The starting design was a 114-residue nanobody set against a Sulfuricella sp. protein containing a surface-adhesin protein E-like domain; the target sequence may be just one domain of it. All structures and outcomes here were computed rather than measured, so every effect on binding is a prediction.

Target sequence: MRVLAIFFLVGIATFSNAAEWVEVSRISDNTREVDKGSIKGDKPVIAFTSRHVVADSGELKVGRNNVKYMVMEQRVDCAKRTIVVLSSEAQREDGTSISKQRLVGQDDNSVVTGSVDDDILKFVCG

Starting nanobody: QVQLVESGGGLVQAGGSLRLSCAASGSNSIIFRYGWYRQAPGKQRELVAAILLFSGTNYADSVKGRFTLSRDNAKNTVYLQMNSLKPEDTAVYYCNVFSDENYWGQGTQVTVSS

Computed backbone of the complex, before any changes:
């Protein structure tokens, strides 16, 4: 009986490290994705990883580097309908890092109905 | 680092309009938010409107339908068009840019007389 519990814990706990990108919104040709496996916390406060995917090369730069992905650690409050970016990582098309930043001291933003943030909130709070 | 230059404040009668401008310069970092905050005497600074680079534009409920936030990417400038102004809109308005940290303008006074 205890052998089955050990197999279950090892198998499930270790597989959540791979990203599972799900498209949750669009702005023009750019997309916003959430890593489904990153969604953690107890409602009403949910933490997750999202990314902005840049459609047109050269639209977003850090210095001379073209950004393909802006990966963000975020938090929502499902009850208050607020969202915040906690950290960001700009990545090239091949996924290599351009820069990483911790975003400290920012205020939570109210989520507007019908916005990209509302689509994210609906997905992660769901 | 980022330098912010604000303009457009002043004295206006209730029901009038003002347009605030904030020009940003000096940044090589991604700017995640361009925003306007305001602070009335004895109150906490509050969000008025923000453009979130990847999420669109947010407005405080108290200004929705009366204020419009826009961005001119060519000039690195954000504008706050304030219509149907009320005495309760009287405050110092601060431009905010968020990149690696928050950067704040010097503030511009908006006074709405009855």

Numbering runs sequentially along each chain, without an antibody scheme. In the nanobody's CDR1, Ile30 rested on target Leu60, Val62 and Met70, Phe32 lay against target Met70, Ser88 and Leu103, and Arg33 hydrogen-bonded to target Asn109. In CDR2, Phe54 covered target His52, Leu60, Met70 and Met72, Ser55 touched target Val116 and hydrogen-bonded to Asp117, and Asn58 met target Val112. From CDR3, Phe98 leaned on target Leu103 and Gln106.

Trial 1 swapped Phe32 to Ser, and predicted binding was reduced. The ring had covered target Met70, Ser88 and Leu103, and without it the binder could not be placed reliably. Serine was probably too small and polar for this largely hydrophobic patch. Phe32 stayed.

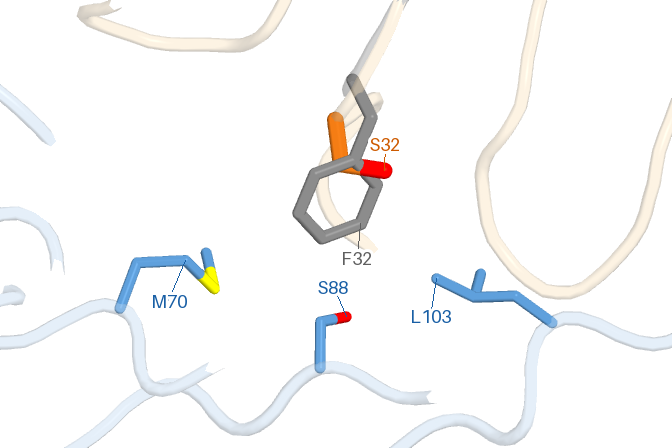
Phe32 to Ser, with the old side chain gray, the new one orange, and target Met70, Ser88 and Leu103 blue. The close-ups each come from a single predicted structure, whose polar contacts are dashed; a bond that most other predictions lack is treated as absent in the text.

Trial 2 combined Phe32 to Ile, Phe54 to Glu and Ser99 to Arg. The predicted effect was strongly negative, and the set was dropped. No dependable pose emerged. Putting a charge where Phe54 had met target Leu60, Met70 and Met72 was a plausible cause, though the swaps were not separated.

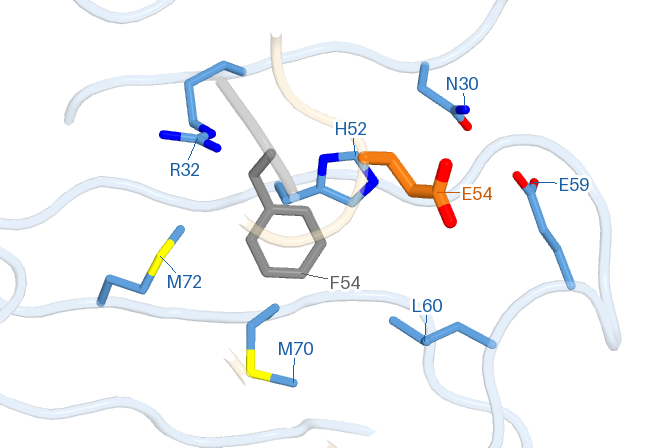
Phe54 to Glu near target His52, Leu60, Met70 and Met72.

In trial 3, Ile30 to Leu, Ser55 to Asp and Asp100 to Asn made the modelled interaction weaker. The binder's placement became uncertain. Ser55 had hydrogen-bonded to target Asp117, which might repel an aspartate, while leucine may have fitted differently against target Leu60, Val62 and Met70. The starting design stood.

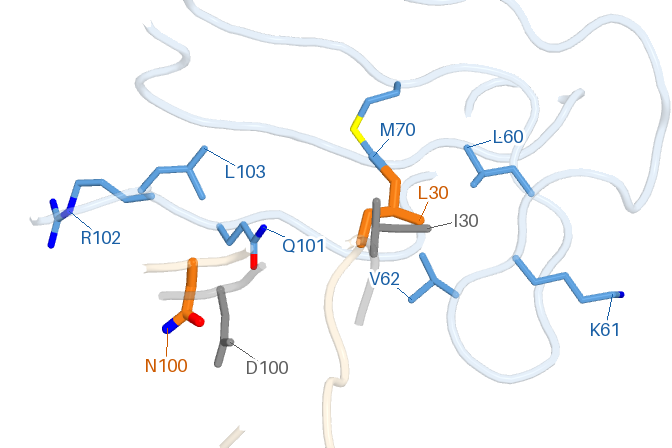
Ile30 to Leu and Asp100 to Asn, with target Leu60, Val62, Met70 and Gln101 through Leu103.

Trial 4 introduced Ser29 to Phe, Ile30 to Val and Leu52 to Asp, and the modelled interface improved. The new side chains explained little: Phe29 had no steady partner, Val30 kept only target Leu60, and Asp52 grazed target Asn109. The binder shifted, however. Its Ser27 gained a backbone hydrogen bond with target Gly63, and its Ile31 met target Met70 and bonded through its backbone to Ser88. These gains may have outweighed lost packing on target Ser88, Val112 and Leu103. All three swaps were carried forward.

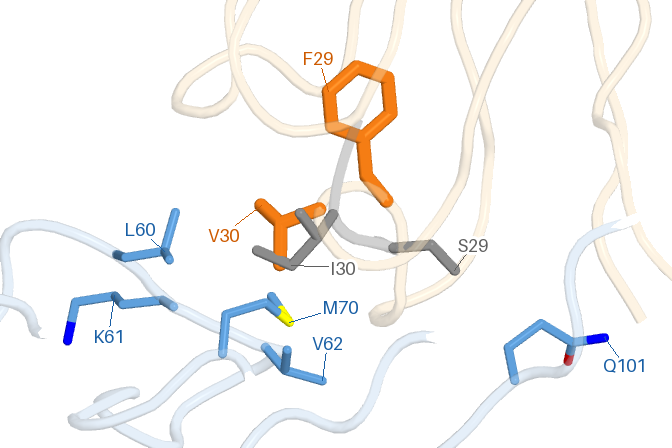
Ile30 to Val and Ser29 to Phe, with target Leu60, Val62, Met70 and Gln101.

Trial 5, Phe32 to Ile alone, was predicted to be neutral. Isoleucine touched target Ser88, whereas the ring had lain on Gln101 and Leu103. The pose moved again, bringing binder Phe29 and the Val30 backbone onto target Gln101 but undoing the new Ser27 and Ile31 contacts. Gains and losses apparently cancelled, and the swap was not kept.

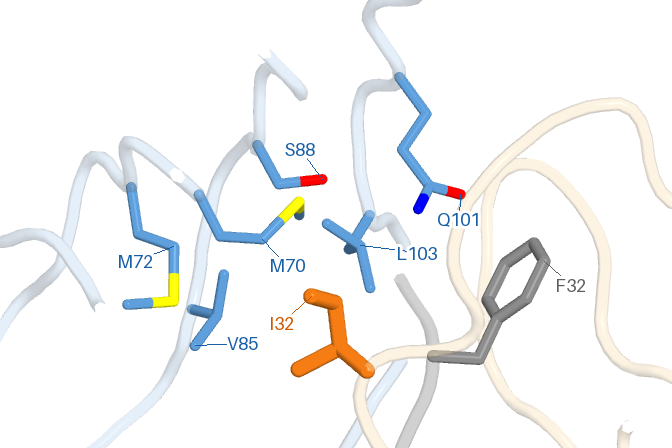
Phe32 to Ile, with the old binder laid onto the new pose, near target Ser88, Gln101 and Leu103.

Trial 6 made Ile31 to Leu, Arg33 to Thr and Leu53 to Ile, and predicted binding was greatly reduced. Ile31 had contacted target Met70 and Gln101, Leu53 had sat on target Met70, Met72 and Val85, and Arg33 had hydrogen-bonded to the backbone of target Asp107. Altered branching or threonine's shorter reach could have mattered, but there was no reliable pose to inspect. None was retained.

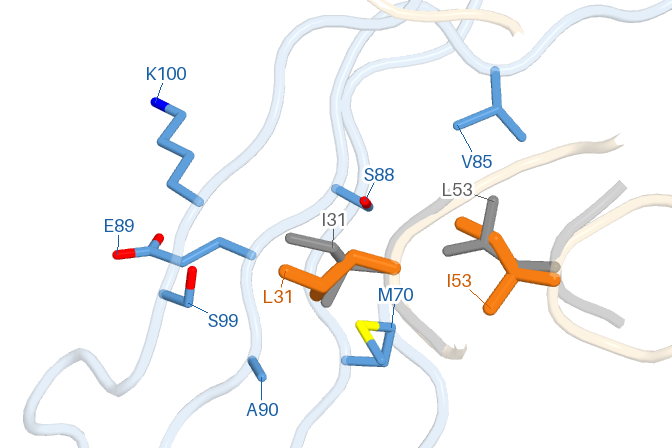
Ile31 to Leu and Leu53 to Ile, with target Met70, Val85, Ser88 and Ala90.

With Asn58 to Lys in trial 7, the modelled interface deteriorated. Asparagine had nestled against target Asn109, whereas lysine only skimmed Asp108 and Asn109, and binder Leu53 lost target Met72. The added charge found no salt bridge in this pose, seemingly leaving nothing to offset the lost packing. Asn58 remained.

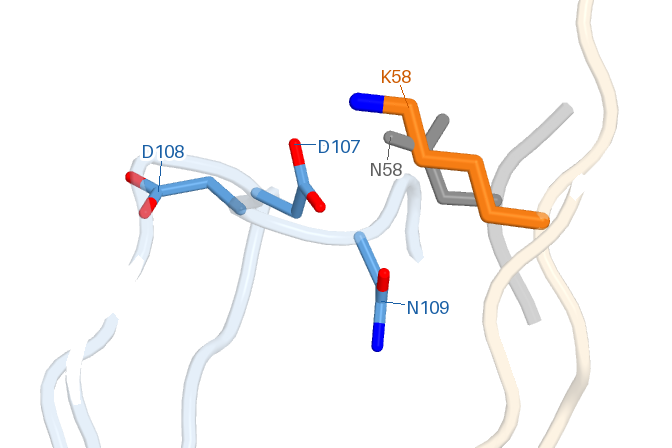
Asn58 to Lys beside target Asp107, Asp108 and Asn109.

Trial 8 swapped Ser55 to Gly, which was predicted to be deleterious. Neither residue held a steady target contact, so the cause was probably indirect. Neighbouring Phe54 left target Leu60 and gained target Arg32, perhaps because glycine loosened the loop. The serine was retained.

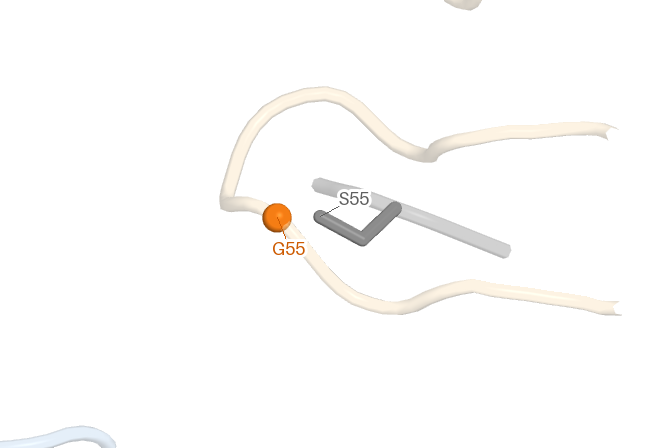
Ser55 to Gly, with no target residue close enough to be drawn.

Trial 9 tried Ser27 to Gln, Asp52 to Gln and Ser99 to Lys. The modelled interaction got much weaker, and the variant, which had no trustworthy placement, was set aside. The old contacts did not explain this: Ser27 had bonded to target Gly63 only through its backbone, and Asp52 and Ser99 had scarcely reached the target.

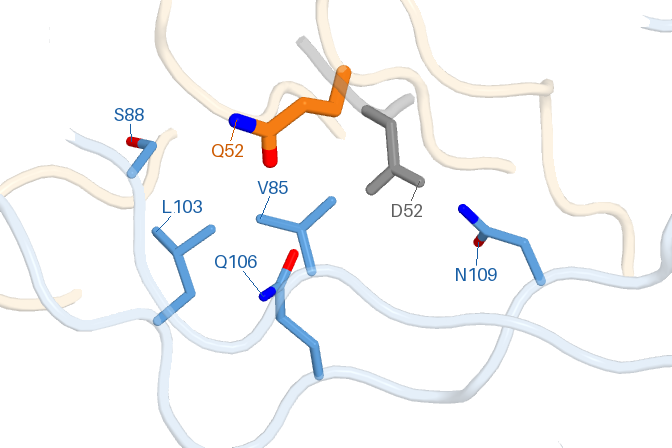
Asp52 to Gln, with target Val85, Leu103, Gln106 and Asn109.

Trial 10 changed Phe54 to Thr, with a strongly negative predicted effect. The ring had spanned target His52, Leu60, Met70 and Met72, and its removal left the binding arrangement unresolved. As a lone swap, this suggested that the patch needed more hydrophobic surface than threonine could offer. Phe54 stayed.

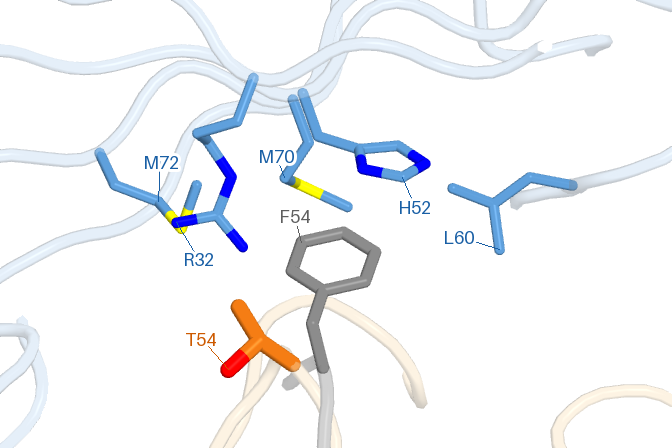
Phe54 to Thr, laid onto the earlier design's pose, among target His52, Leu60, Met70 and Met72.

Trial 11 brought Asp52 to Arg, Phe98 to Leu and Asp100 to Glu, and predicted binding was improved. Where Asp52 had only brushed target Asn109, Arg52 formed salt bridges with target Asp108 and Asp117 and hydrogen bonds to Asn109 and the backbones of Ile83 and Asp108. A long, positive side chain appeared well matched to this acidic region.

Leu98 settled on target Gln106, giving up the old contacts with Val104 and Gly105. Glu100 replaced a salt bridge to target Arg102 with packing and a backbone hydrogen bond. As the pose shifted, binder Phe29 and Val30 engaged target Gln101, while binder Ser27 and Ile31 lost their hydrogen bonds. No swap could be credited alone, and all three entered the best design so far.

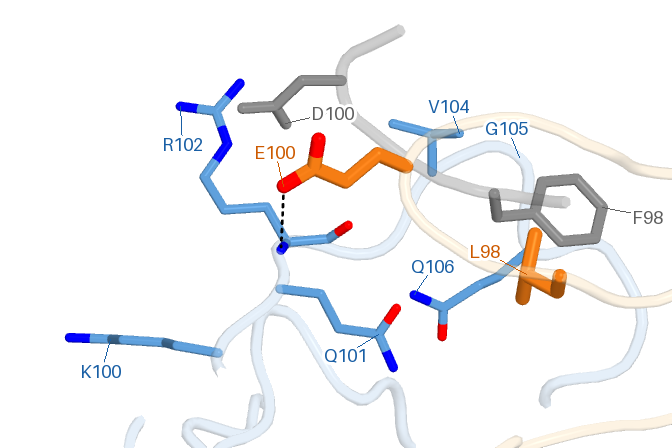
Phe98 to Leu and Asp100 to Glu along target Arg102, Val104, Gly105 and Gln106.

In trial 12, Phe32 to Tyr, Phe54 to Leu and Ser55 to Glu were together predicted to be highly deleterious. No convincing complex was obtained. Tyrosine may have pushed a hydroxyl among target Met72, Val85 and Leu103, and leucine removed the ring that now lay on target Asn30, His52 and Val54. Ser55's hydrogen bond to target Arg32 was also at stake. The set was discarded.

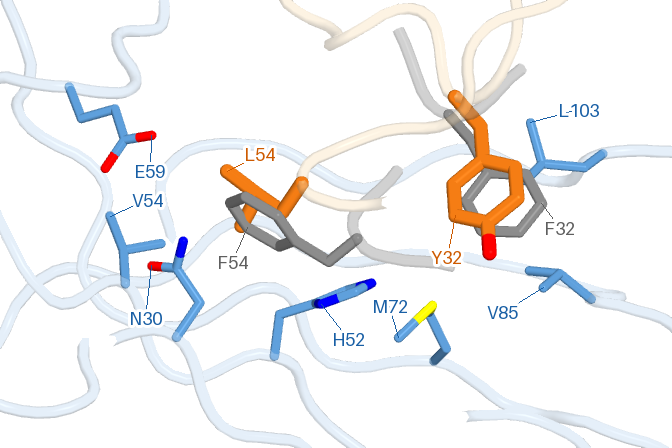
Phe54 to Leu and Phe32 to Tyr, with target Asn30, His52, Val54, Met72, Val85 and Leu103.

Trial 13 combined Val30 to Ser, Phe32 to Val and Arg52 to Asp, and the modelled interface deteriorated sharply. The pose became doubtful. The first two swaps withdrew hydrophobic surface from target Leu60, Met70, Met72, Val85 and Leu103. Aspartate had been tolerated at binder position 52 earlier, but here it cost the salt bridges to target Asp108 and Asp117. Any of these could have contributed, and none was kept.

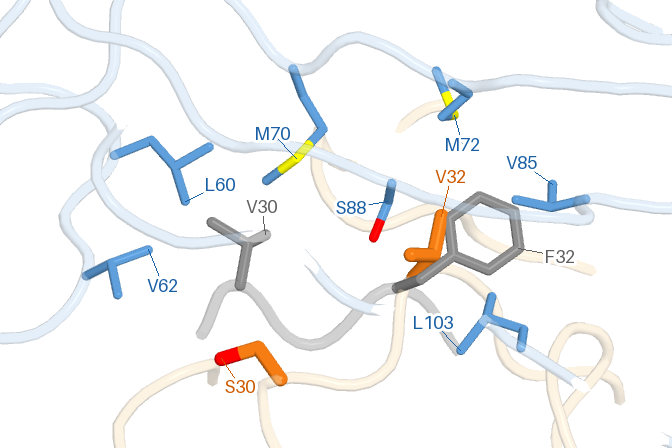
Val30 to Ser and Phe32 to Val, with target Leu60, Met70, Met72, Val85 and Leu103.

Trial 14 made Phe32 to Met, Gly56 to Glu and Glu100 to Asp. Predicted binding fell steeply, and the best design so far was unchanged. With the binder's position uncertain, the cause stayed open. Flexible methionine may have fitted target Met72, Val85 and Leu103 poorly, or glutamate may have crowded the spot where Gly56 approached target Ser115.

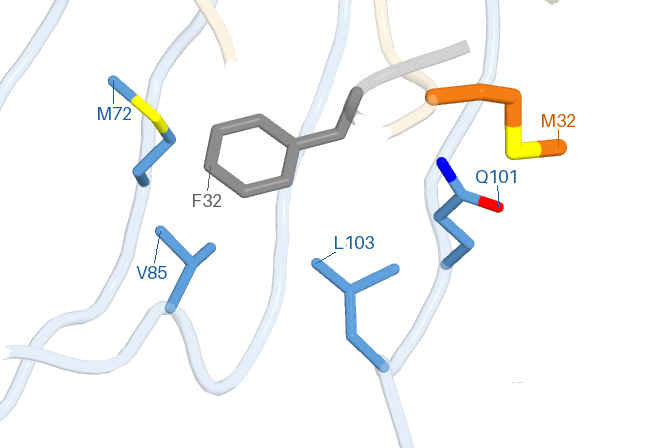
Phe32 to Met, laid onto the earlier design's pose, near target Met72, Val85, Gln101 and Leu103.

Trial 15 repeated Phe32 to Ile alone, and the modelled interaction got stronger. Isoleucine kept target Leu103 and exchanged Met72 and Val85 for Ser88. Binder Leu53 lost a backbone hydrogen bond to target His52, and binder Phe54 left target Val54, so the contacts did not readily explain the gain. The same swap had been neutral in trial 5, suggesting that its value depended on the surrounding residues and pose. Ile32 was carried forward.

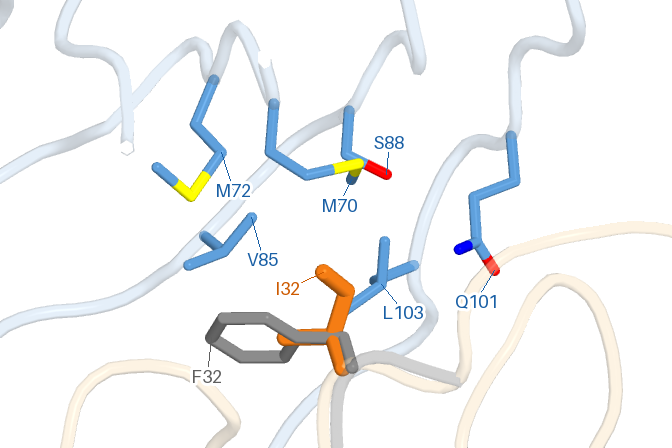
Phe32 to Ile among target Met72, Val85, Ser88 and Leu103.

Trial 16 applied Ile32 to Phe, Arg52 to Leu and Leu98 to Arg, and the predicted effect was negative. Phe32 regained its former partners, while Arg98 traded packing on target Val104 and Gln106 for a hydrogen bond to the Gly105 backbone. Uncharged Leu52 could not keep the salt bridges to target Asp108 and Asp117, and binder Tyr37, Leu47 and Asn58 also released target Asp107, Asp108 and Ser110. Loosening this acidic loop probably added to the cost of reversing trial 15. The swaps were dropped.

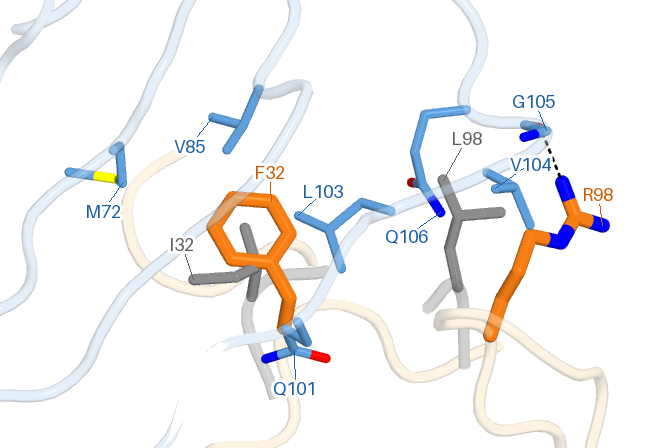
Ile32 to Phe and Leu98 to Arg, with target Met72, Val85 and Leu103 through Gln106.

After Gly56 to Asn in trial 17, predicted binding was essentially unchanged. Glycine had no steady partner, whereas asparagine hydrogen-bonded to the backbones of target Ser110 and Val112. However, binder Arg52 lost its salt bridge to target Asp117, and binder Tyr37 and Leu47 lost contacts with target Asp107 and Asp108. One set of contacts seemed to replace another, and Gly56 stayed.

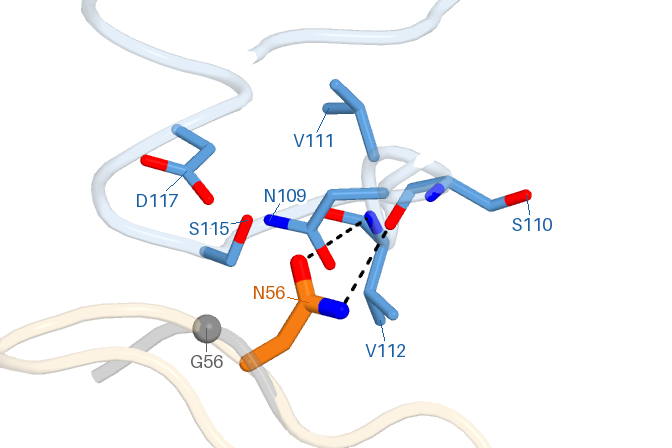
Gly56 to Asn near target Ser110, Val112, Ser115 and Asp117.

Trial 18 joined Ser55 to Gly, Asn58 to Lys and Asn102 to Lys, a set predicted to be neutral. Lys58 kept the hydrogen bond to the backbone of target Ser110 and also reached Asp108 and Val112. Lys102 closed onto target Val104, while Gly55 gave up a glancing contact with target Val116. The extra contacts brought no clear predicted benefit, and the swaps were not adopted.

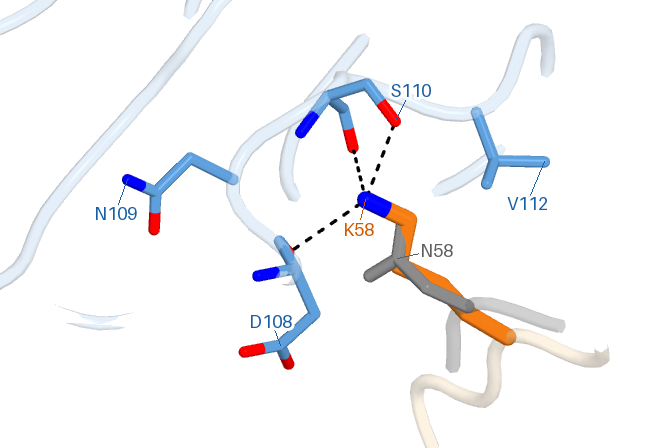
Asn58 to Lys beside target Asp108, Asn109, Ser110 and Val112.

The best design overall came from trial 15. Relative to the start, it carried Ser29 to Phe, Ile30 to Val, Phe32 to Ile, Leu52 to Arg, Phe98 to Leu and Asp100 to Glu. Its predicted binding was greatly improved, although the interface was modelled with only moderate confidence.

Final nanobody: QVQLVESGGGLVQAGGSLRLSCAASGSNFVIIRYGWYRQAPGKQRELVAAIRLFSGTNYADSVKGRFTLSRDNAKNTVYLQMNSLKPEDTAVYYCNVLSEENYWGQGTQVTVSS

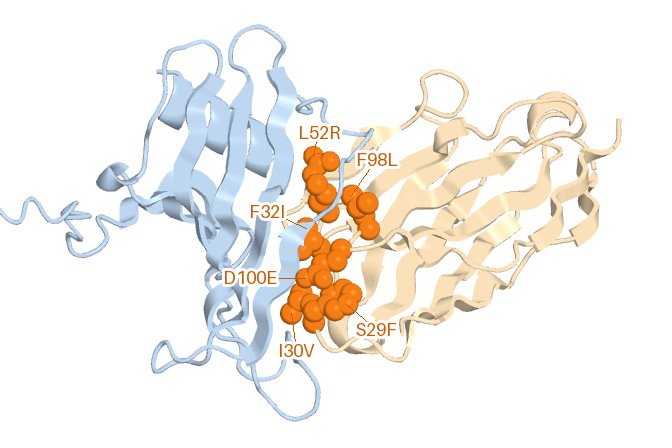
The whole final complex, with the target pale blue, the binder pale orange, and side chains that differ from the start as orange spheres.

For this target, the predictions favored hydrophobic cover over its strands and the nearby Leu60. Binder Val30 and Leu53 lay on target Leu60 and Met70, binder Ile32 on target Ser88 and Leu103, and binder Phe54 on target His52. Lone swaps gave the firmest evidence: position 32 favored isoleucine or phenylalanine, with isoleucine ahead in the final setting, and position 54 strongly favored its aromatic ring over threonine.

Opposite the target's acidic Asp107, Asp108 and Asp117, the favored design offered Arg33 and Arg52, supported along the same loop by binder Tyr37, Leu47 and Asn58. In CDR3, it placed hydrophobic Leu98 on target Val104 and Gln106 and paired the backbones of Ser99 and Glu100 with target Val104 and Arg102. These preferences were less certain, resting mostly on contacts and grouped swaps.

The predictions disfavored small polar residues at binder positions 32 and 54 and, more tentatively, acidic residues at 54 through 56 or the loss of either arginine. Glycine at 55 and lysine at 58 were each deleterious alone and at best neutral in combination. Extra hydrogen bonds offered no predicted advantage when they came at the expense of existing contacts with the acidic region.